Nanobody variants against an ArnR1-like winged helix-turn-helix protein

The target is an ArnR1-like winged helix-turn-helix domain-containing protein from Methanosarcinaceae.

Target sequence: MKPFQKRSRLEIIRDILKVIRESNNSISPTKLQRFSNLSFQMFEEYVKDLEKKGLIEAKPYKEKRKIYSLTDKGRTFLDKYQDFVNFLADFGL

Starting nanobody, numbered sequentially along the chain: EVQLVESGGGLVQAGGSLRLSCAASGRLSDNYEVGWFRQAPGKERTFVARIILLGGYTYYADSVKGRFTISRDNAKNTVYLQMNSLKPEDTAIYYCAADELGPDDDPYRYWGQGTQVTVSS

Backbone model:
């Protein structure tokens, strides 16, 4: 059963980055979409934007395939996101 | 690697309930998804339900929505399929399978050996 409420944009970004990190920083596009629980259209839009912003990068993998990995900037975003969540929790938020 | 063992199958009357278990040989960390599939006699294996362990998202085949619930128990490294309001057409061998986060697109690399569910009218 999934929540009735939709995820915010930042929560979607966090989920995409977490999935990449949990894959030991190497995941196929098909698995990234599936494990991030996104429609194909939303997945393509978010990944294109995250690449443009330098949070993730595509690397060649085997013949004619690619994988996604976090950049240093992407890892930093995820760490600071968690720090911010912890900060809010300190104030009961 | 990961070994999966299903249990909890059996004979049940229509309208009844069963709970299937899929026990993994090691810890199923959050980098896995676990699915249930079923194969009726003379038919192809079909998808029933899956749970993405990272975040706990679930997905169900239309034929089982509202009747079946997939869940996990982190402490026991086990995924469950609670089957309610069973119908004779649910009769099948039920398989659990696992797929791992990673760079390869292997569709459900690990499979259990199956457990029989028989629903009598």
């Amino acid at each position: 059963m999934k929540p009735f409420q939709k995820r915010s944009r930042l929560e979607i970004i966090r989920d995409i980055l977490k999935v990449i990190r949990e894959s030991n920083n190497s995941i196929s596009p098909t698995k990234l979409q599936r494990f991030s629980n996104l429609s194909f259209q939303m997945f393509e839009e978010y990944v294109k934007d995250l690449e443009k912003k330098g949070l993730i990068e595509a690397k060649p993998y085997k013949e004619k395939r690619k994988i996604y990995s976090l950049t240093d900037k992407g890892r930093t975003f995820l760490d600071k996101y968690q720090d911010f969540v912890n900060f809010l929790a300190d104030f009961g938020l | 690697e990961v070994q999966l063992v299903e249990s909890g199958g059996g004979l049940v009357q229509a309208g009844g309930s069963l709970r299937l278990s899929c026990a993994a040989s090691g810890r199923l960390s959050d980098n896995y998804e676990v699915g249930w599939f079923r194969q009726a006699p003379g038919k192809e294996r079909t998808f029933v339900a899956r749970i993405i362990l990272l975040g706990g998202y679930t997905y169900y085949a239309d034929s089982v929505k509202g009747r079946f619930t997939i869940s996990r128990d982190n402490a026991k490294n086990t995924v469950y399929l609670q089957m309610n309001s069973l119908k004779p057409e649910d009769t099948a061998i039920y398989y659990c399978a696992a797929d791992e986060l990673g760079p390869d697109d292997d569709p459900y690399r690990y499979w259990g050996q199956g457990t029989q569910v028989t629903v009598s009218s």

All structures and binding outcomes here are computed predictions, not measurements.

1. With P103E in CDR3, the modelled interface deteriorates. In the starting design, our first reference, the proline rests against target S26 and Y61. Glutamate keeps both, hydrogen-bonds to S26 and reaches I67, but the neighbouring binder residue D104 no longer lies against Y61. Proline restricts the backbone, and that stiffness may be worth more than the added contacts.

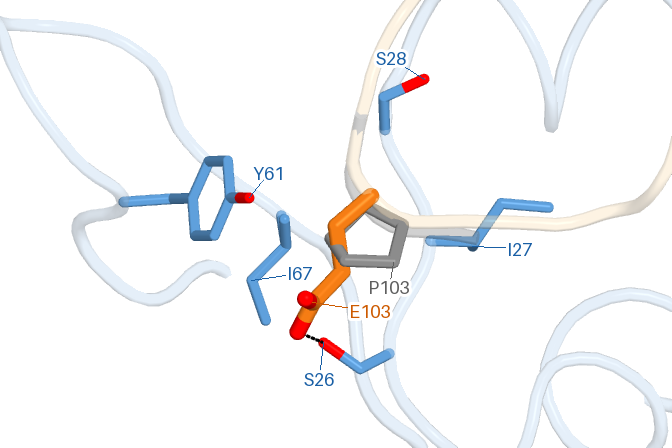
P103E, with the old side chain in gray, the new one in orange and target S26, I27, S28, Y61 and I67 in blue. Only one of the repeated predictions is pictured each time, with dashes for its possible hydrogen bonds; some don't hold up in repeat predictions, and the text doesn't count them.

2. T58N/D99V makes the modelled interface worse. In CDR2, position 58 gives up only a glancing contact with target M1. In CDR3, D99 forms salt bridges with K31 and R34 on a target helix, whereas valine merely grazes K31 and F35. Losing that charge pairing is the likelier cause, though the substitutions are not tested separately.

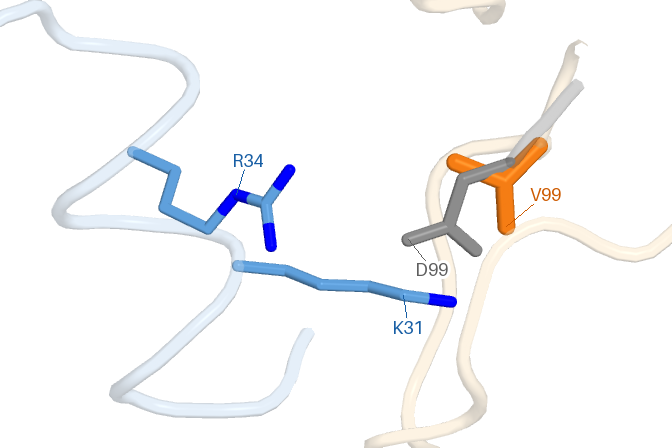
D99V beside target K31 and R34.

3. E100K leaves the modelled interface essentially unchanged. This CDR3 residue hydrogen-bonds to target K31 through its backbone, and lysine does so just as glutamate does. That probably explains why a full charge reversal is tolerated. The substitution is not kept here.

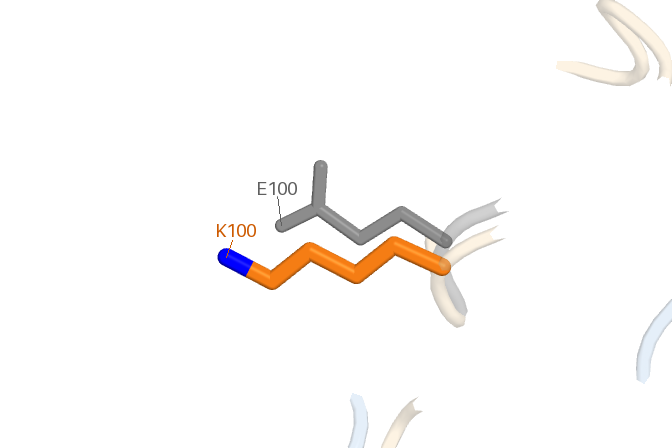
E100K, with no target residue near enough to be drawn.

4. The modelled interface deteriorates with P103V. Valine retains the proline's contacts with target S26 and Y61 and adds I67, but the hydrogen bond from binder D104 to Y61 goes. Binder L101 also leaves target I27, and binder Y57 leaves N37. A compact nonpolar side chain is evidently not enough, which again suggests that proline sets the shape of the loop.

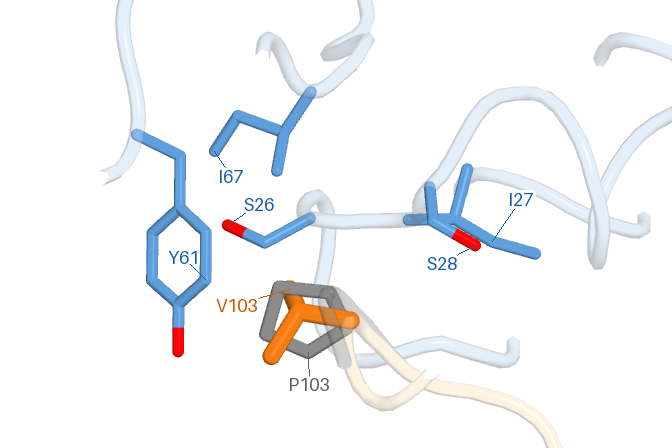
P103V among target S26, I27, S28, Y61 and I67.

5. N31I, in CDR1, gives a poorer modelled interface. The asparagine only brushes target E22 and F35, and isoleucine makes no consistent contact at all. Binder Y32 actually gains a hydrogen bond and close contact with E22, so the contacts do not account for the decline.

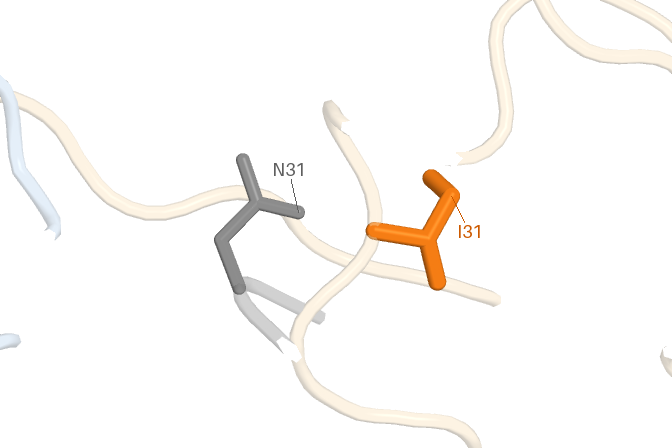
N31I, with the old binder superposed on the new pose and no target residue near enough to be drawn.

6. For Y32S, the modelled interface again deteriorates. Tyrosine and serine both make only marginal contact with target F35, but with serine, L54 in the binder's CDR2 loses its contact with target V19. The aromatic ring may help indirectly, by supporting the neighbouring loop.

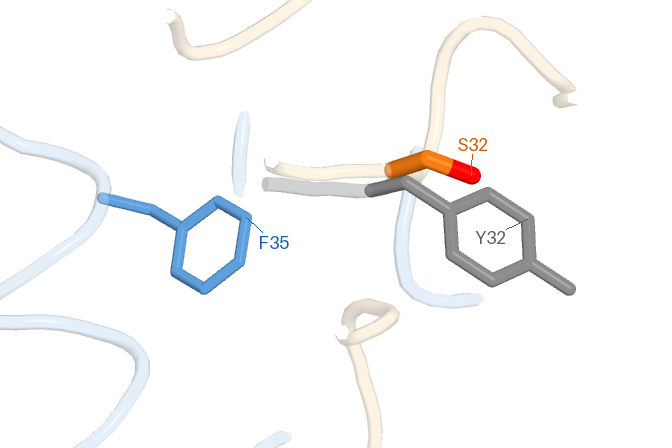
Y32S near target F35.

7. D104W causes a severe deterioration of the modelled interface. This CDR3 aspartate hydrogen-bonds to and lies against target Y61 and forms a salt bridge with K62, both on a strand, and it has a backbone hydrogen bond with K31. With tryptophan the nanobody cannot be placed reliably, so there are no new contacts to read. Removing the charge and adding a bulky ring could each be responsible.

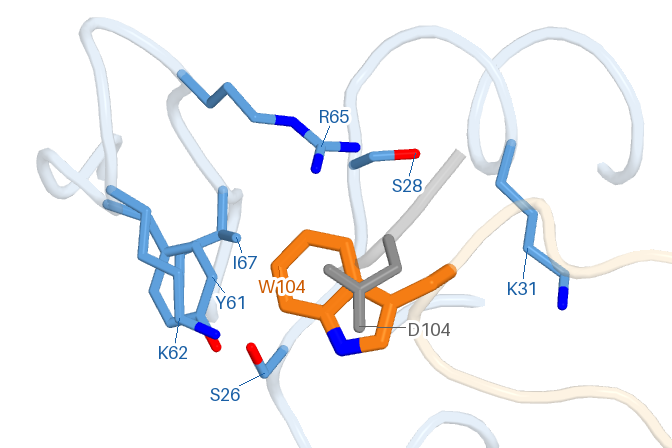
D104W with target residues including K31, Y61, K62 and R65.

8. L101Q worsens the modelled interface. In CDR3, leucine sits among target E22, S23, I27 and F35, touching helices on both sides of a connecting loop. Glutamine keeps S23, I27 and F35 but loses E22, and the salt bridge from binder D99 to target R34 also disappears. A polar amide seems ill suited to this partly hydrophobic site.

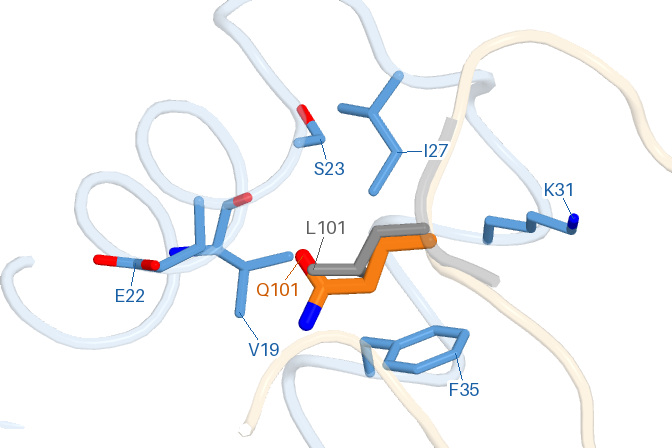
L101Q among target V19, E22, S23, I27, K31 and F35.

9. With G102A, the modelled interface deteriorates sharply. This CDR3 glycine makes a main-chain to main-chain hydrogen bond with S28 in a target loop, and the alanine variant yields no trustworthy binding geometry. Alanine has the same backbone groups, so presumably there is no room for its methyl, or the loop needs a conformation that only glycine adopts easily.

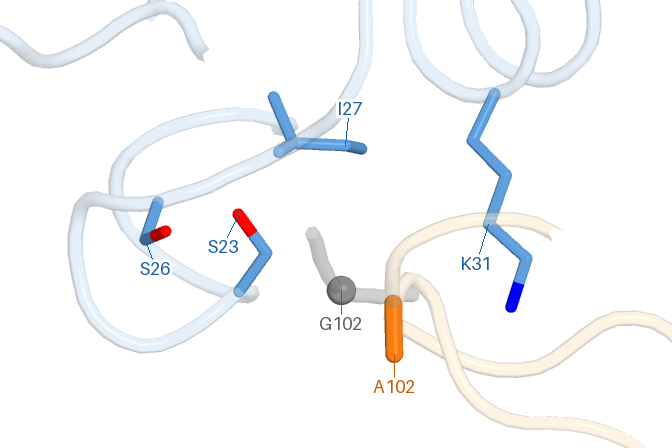
G102A near target S23, S26, I27 and K31.

10. E33L improves the modelled interface. The CDR1 glutamate forms a salt bridge with target R34 and lies against F35, while leucine trades the salt bridge for nonpolar contact with both residues. Binder L101 slips off target I27, but CDR2 engages more fully: R50 hydrogen-bonds to target N37, I52 meets the same residue, and Y57 settles against target D15. A hydrocarbon side chain plausibly suits the F35 ring and the aliphatic stem of R34 better than a carboxylate does. This variant becomes the reference.

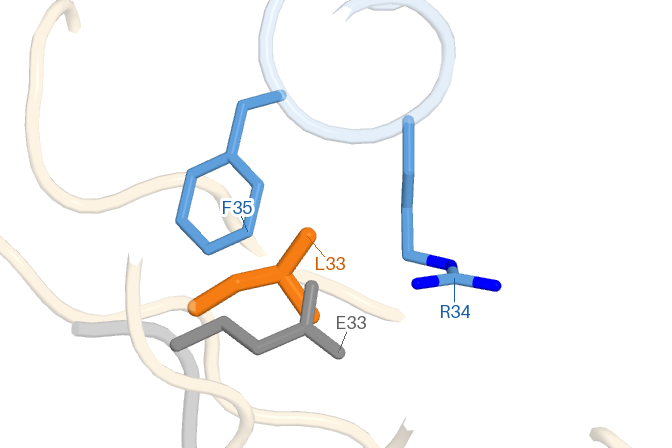
E33L beside target R34 and F35.

11. The modelled interface is much worse with P103T/D105Y. Threonine hydrogen-bonds to target K31 but abandons the proline's contacts with S26 and Y61. At position 105, aspartate lightly touches target S28, T30 and K31, and tyrosine only skims K31. Binder D104 loses its close fit against Y61 and its salt bridge with K62, and binder L54 loses target E22. CDR3 appears to be displaced from the target strand, though either substitution could be the cause.

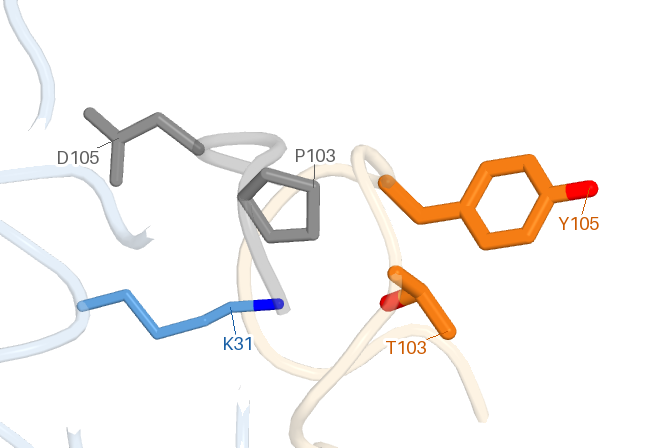
P103T/D105Y near target K31, with the old binder superposed on the new pose.

12. P103F degrades the modelled interface badly. The proline's snug contact with target S26 and Y61 gives way to a complex too uncertain to interpret. Phenylalanine might seem a natural partner for the Y61 ring, but it removes the backbone restraint and may also be too large for the space.

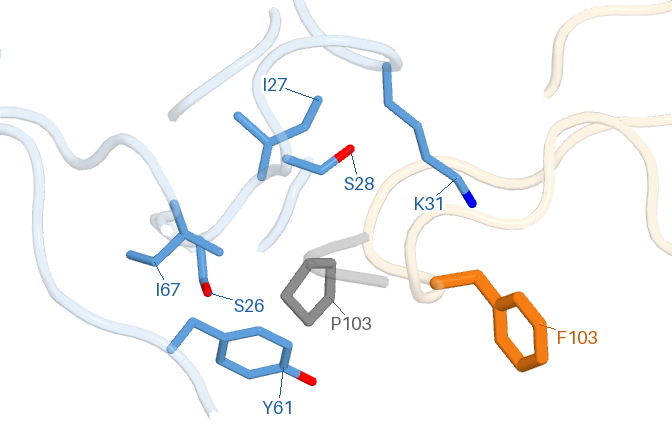
P103F superposed on the earlier design's pose, with target residues including S26, K31, Y61 and I67.

13. P103Y also brings a steep deterioration in the modelled interface. Once more, no dependable arrangement replaces the proline's contacts with target S26 and Y61, so a hydroxyl does not rescue the ring. Acidic, branched and aromatic replacements have all fared worse, consistent with a need for proline's own geometry.

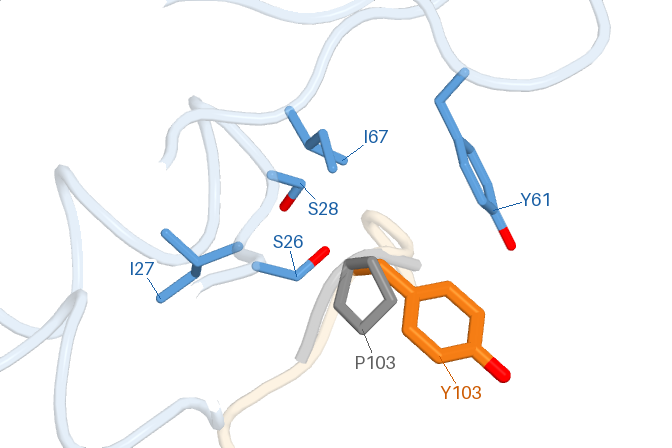
P103Y among target S26, I27, S28, Y61 and I67.

14. With G102D/P107F, the modelled interface deteriorates drastically, and the nanobody's position is left unresolved. In the reference, G102 makes the backbone hydrogen bond to target S28, while P107, further along CDR3, has only fleeting contact with target R34. Since even alanine is poorly tolerated at 102, the aspartate could be enough to explain this. The effect of P107F alone remains unknown.

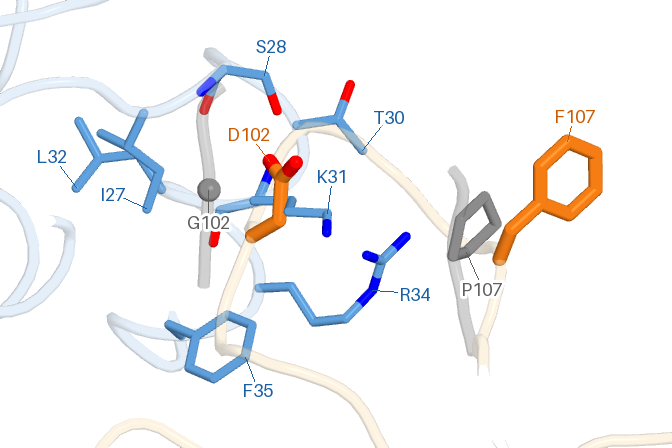
G102D/P107F superposed on the earlier design's pose, with target residues including S28, K31, R34 and F35.

15. The modelled interface improves with G55N/E100K. In CDR2, glycine has no stable target contact, and asparagine just reaches target F35. Binder T58 gains a backbone hydrogen bond with target N37, and K100 preserves the one with target K31. E100K alone was neutral in the starting design, which hints at a role for N55, but neither is tested alone on this reference. Both are carried into the new reference.

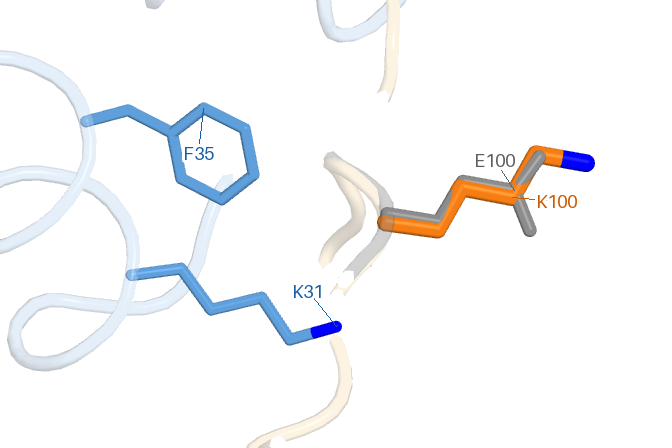
E100K near target K31 and F35.

16. L54P/D105F leaves the modelled interface far worse, with no credible docking geometry. In the reference, L54 lies along a target helix, against K18, V19 and E22, and D105 hydrogen-bonds to and rests against target T30. Proline would shorten that hydrophobic contact and could distort CDR2, while phenylalanine cannot make the side-chain hydrogen bond. The damage cannot be apportioned between them.

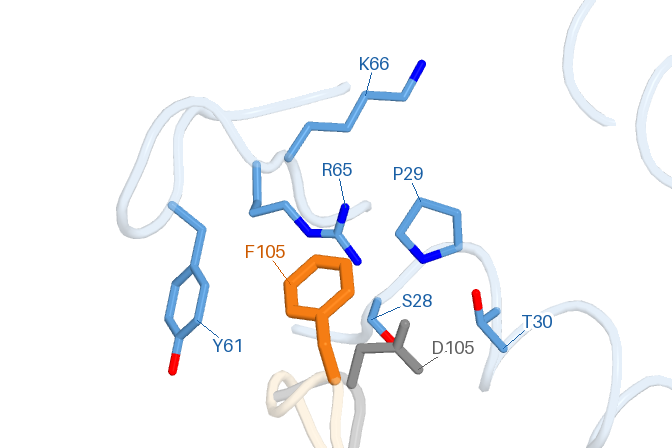
D105F with target residues including S28, T30, Y61 and R65.

17. With N55S, the modelled interface holds about level. The faint contact with target F35 disappears, as does the backbone hydrogen bond from binder T58 to target N37. Meanwhile binder D104 gains a backbone hydrogen bond with target K31, and binder D105 a salt bridge with target R65. These changes may offset one another, and asparagine itself does not seem essential. The reference keeps N55.

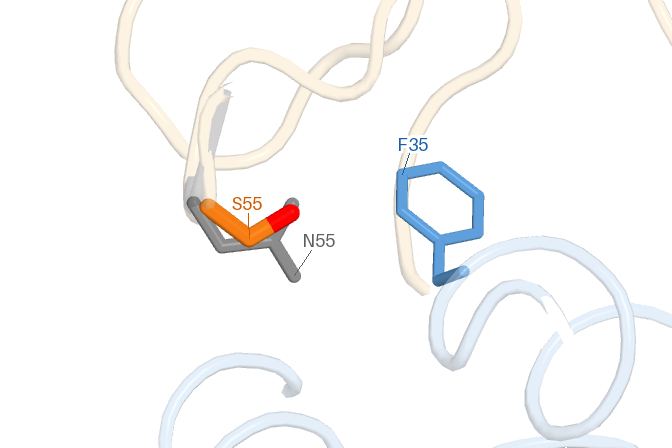
N55S near target F35.

18. L101M yields an improved modelled interface. In the reference, leucine contacts target E22, S23 and F35, and methionine keeps these while also reaching V19 and I27. The gain comes despite binder P103 leaving target S26 and the loss of hydrogen bonds from binder T58 to N37 and from binder D105 to T30. Methionine is long and flexible like glutamine but nonpolar like leucine, a combination that probably fills this site better than either. The substitution is kept.

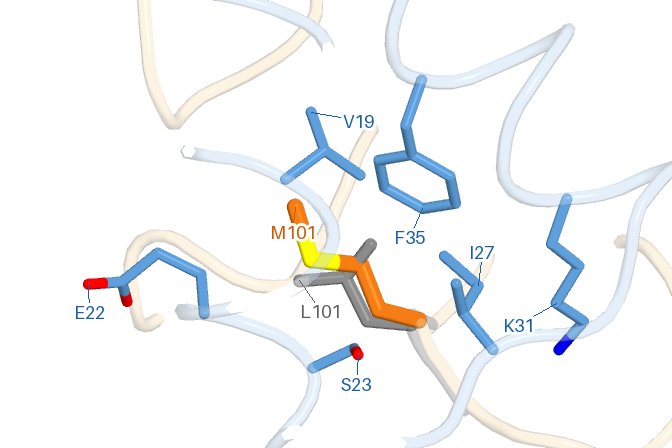
L101M among target V19, E22, S23, I27, K31 and F35.

The best design overall is E33L/G55N/E100K/L101M, with a confidently modelled interface that is predicted to be far better than the starting one.

Final sequence: EVQLVESGGGLVQAGGSLRLSCAASGRLSDNYLVGWFRQAPGKERTFVARIILLNGYTYYADSVKGRFTISRDNAKNTVYLQMNSLKPEDTAIYYCAADKMGPDDDPYRYWGQGTQVTVSS

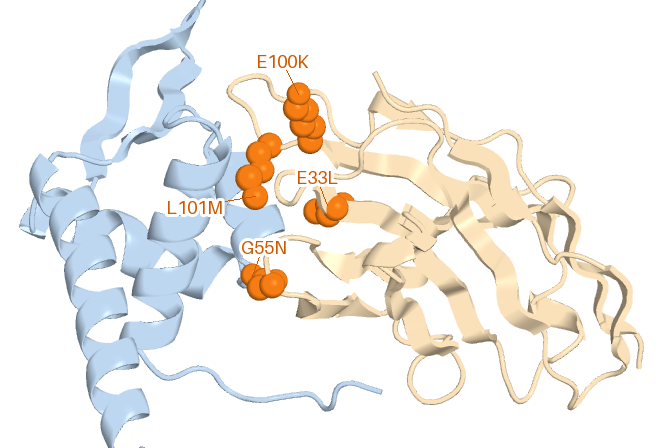
The final complex, with the target in pale blue, the binder in pale orange and side chains that differ from the start as orange spheres.

For this target, the predictions favor nonpolar side chains around target F35 and the adjacent helix. That means leucine at binder position 33 against R34 and F35, and methionine at 101 reaching V19 and I27. The best design also retains binder I52 against target F35 and N37 and binder L54 along K18, V19 and E22, with binder R50 and Y57 hydrogen-bonding to target N37 and D15 respectively.

In CDR3, the predictions favor keeping G102 for its backbone pairing with target S28, and P103 against target Y61. Acidic residues suit the target's basic side chains here: binder D99 pairs with K31 and R34, D104 with K62, and D106 with K31, while D105 hydrogen-bonds to S28. The support is most direct for D104, the only one of these replaced alone. Binder positions 55 and 100 appear more permissive.

The changes to avoid, on these predictions, are any side chain at binder position 102, replacement of P103, aromatic bulk at 103 or 104, and a polar amide at 101. N31 and Y32 in CDR1 are also best retained, even though they make little direct contact with the target.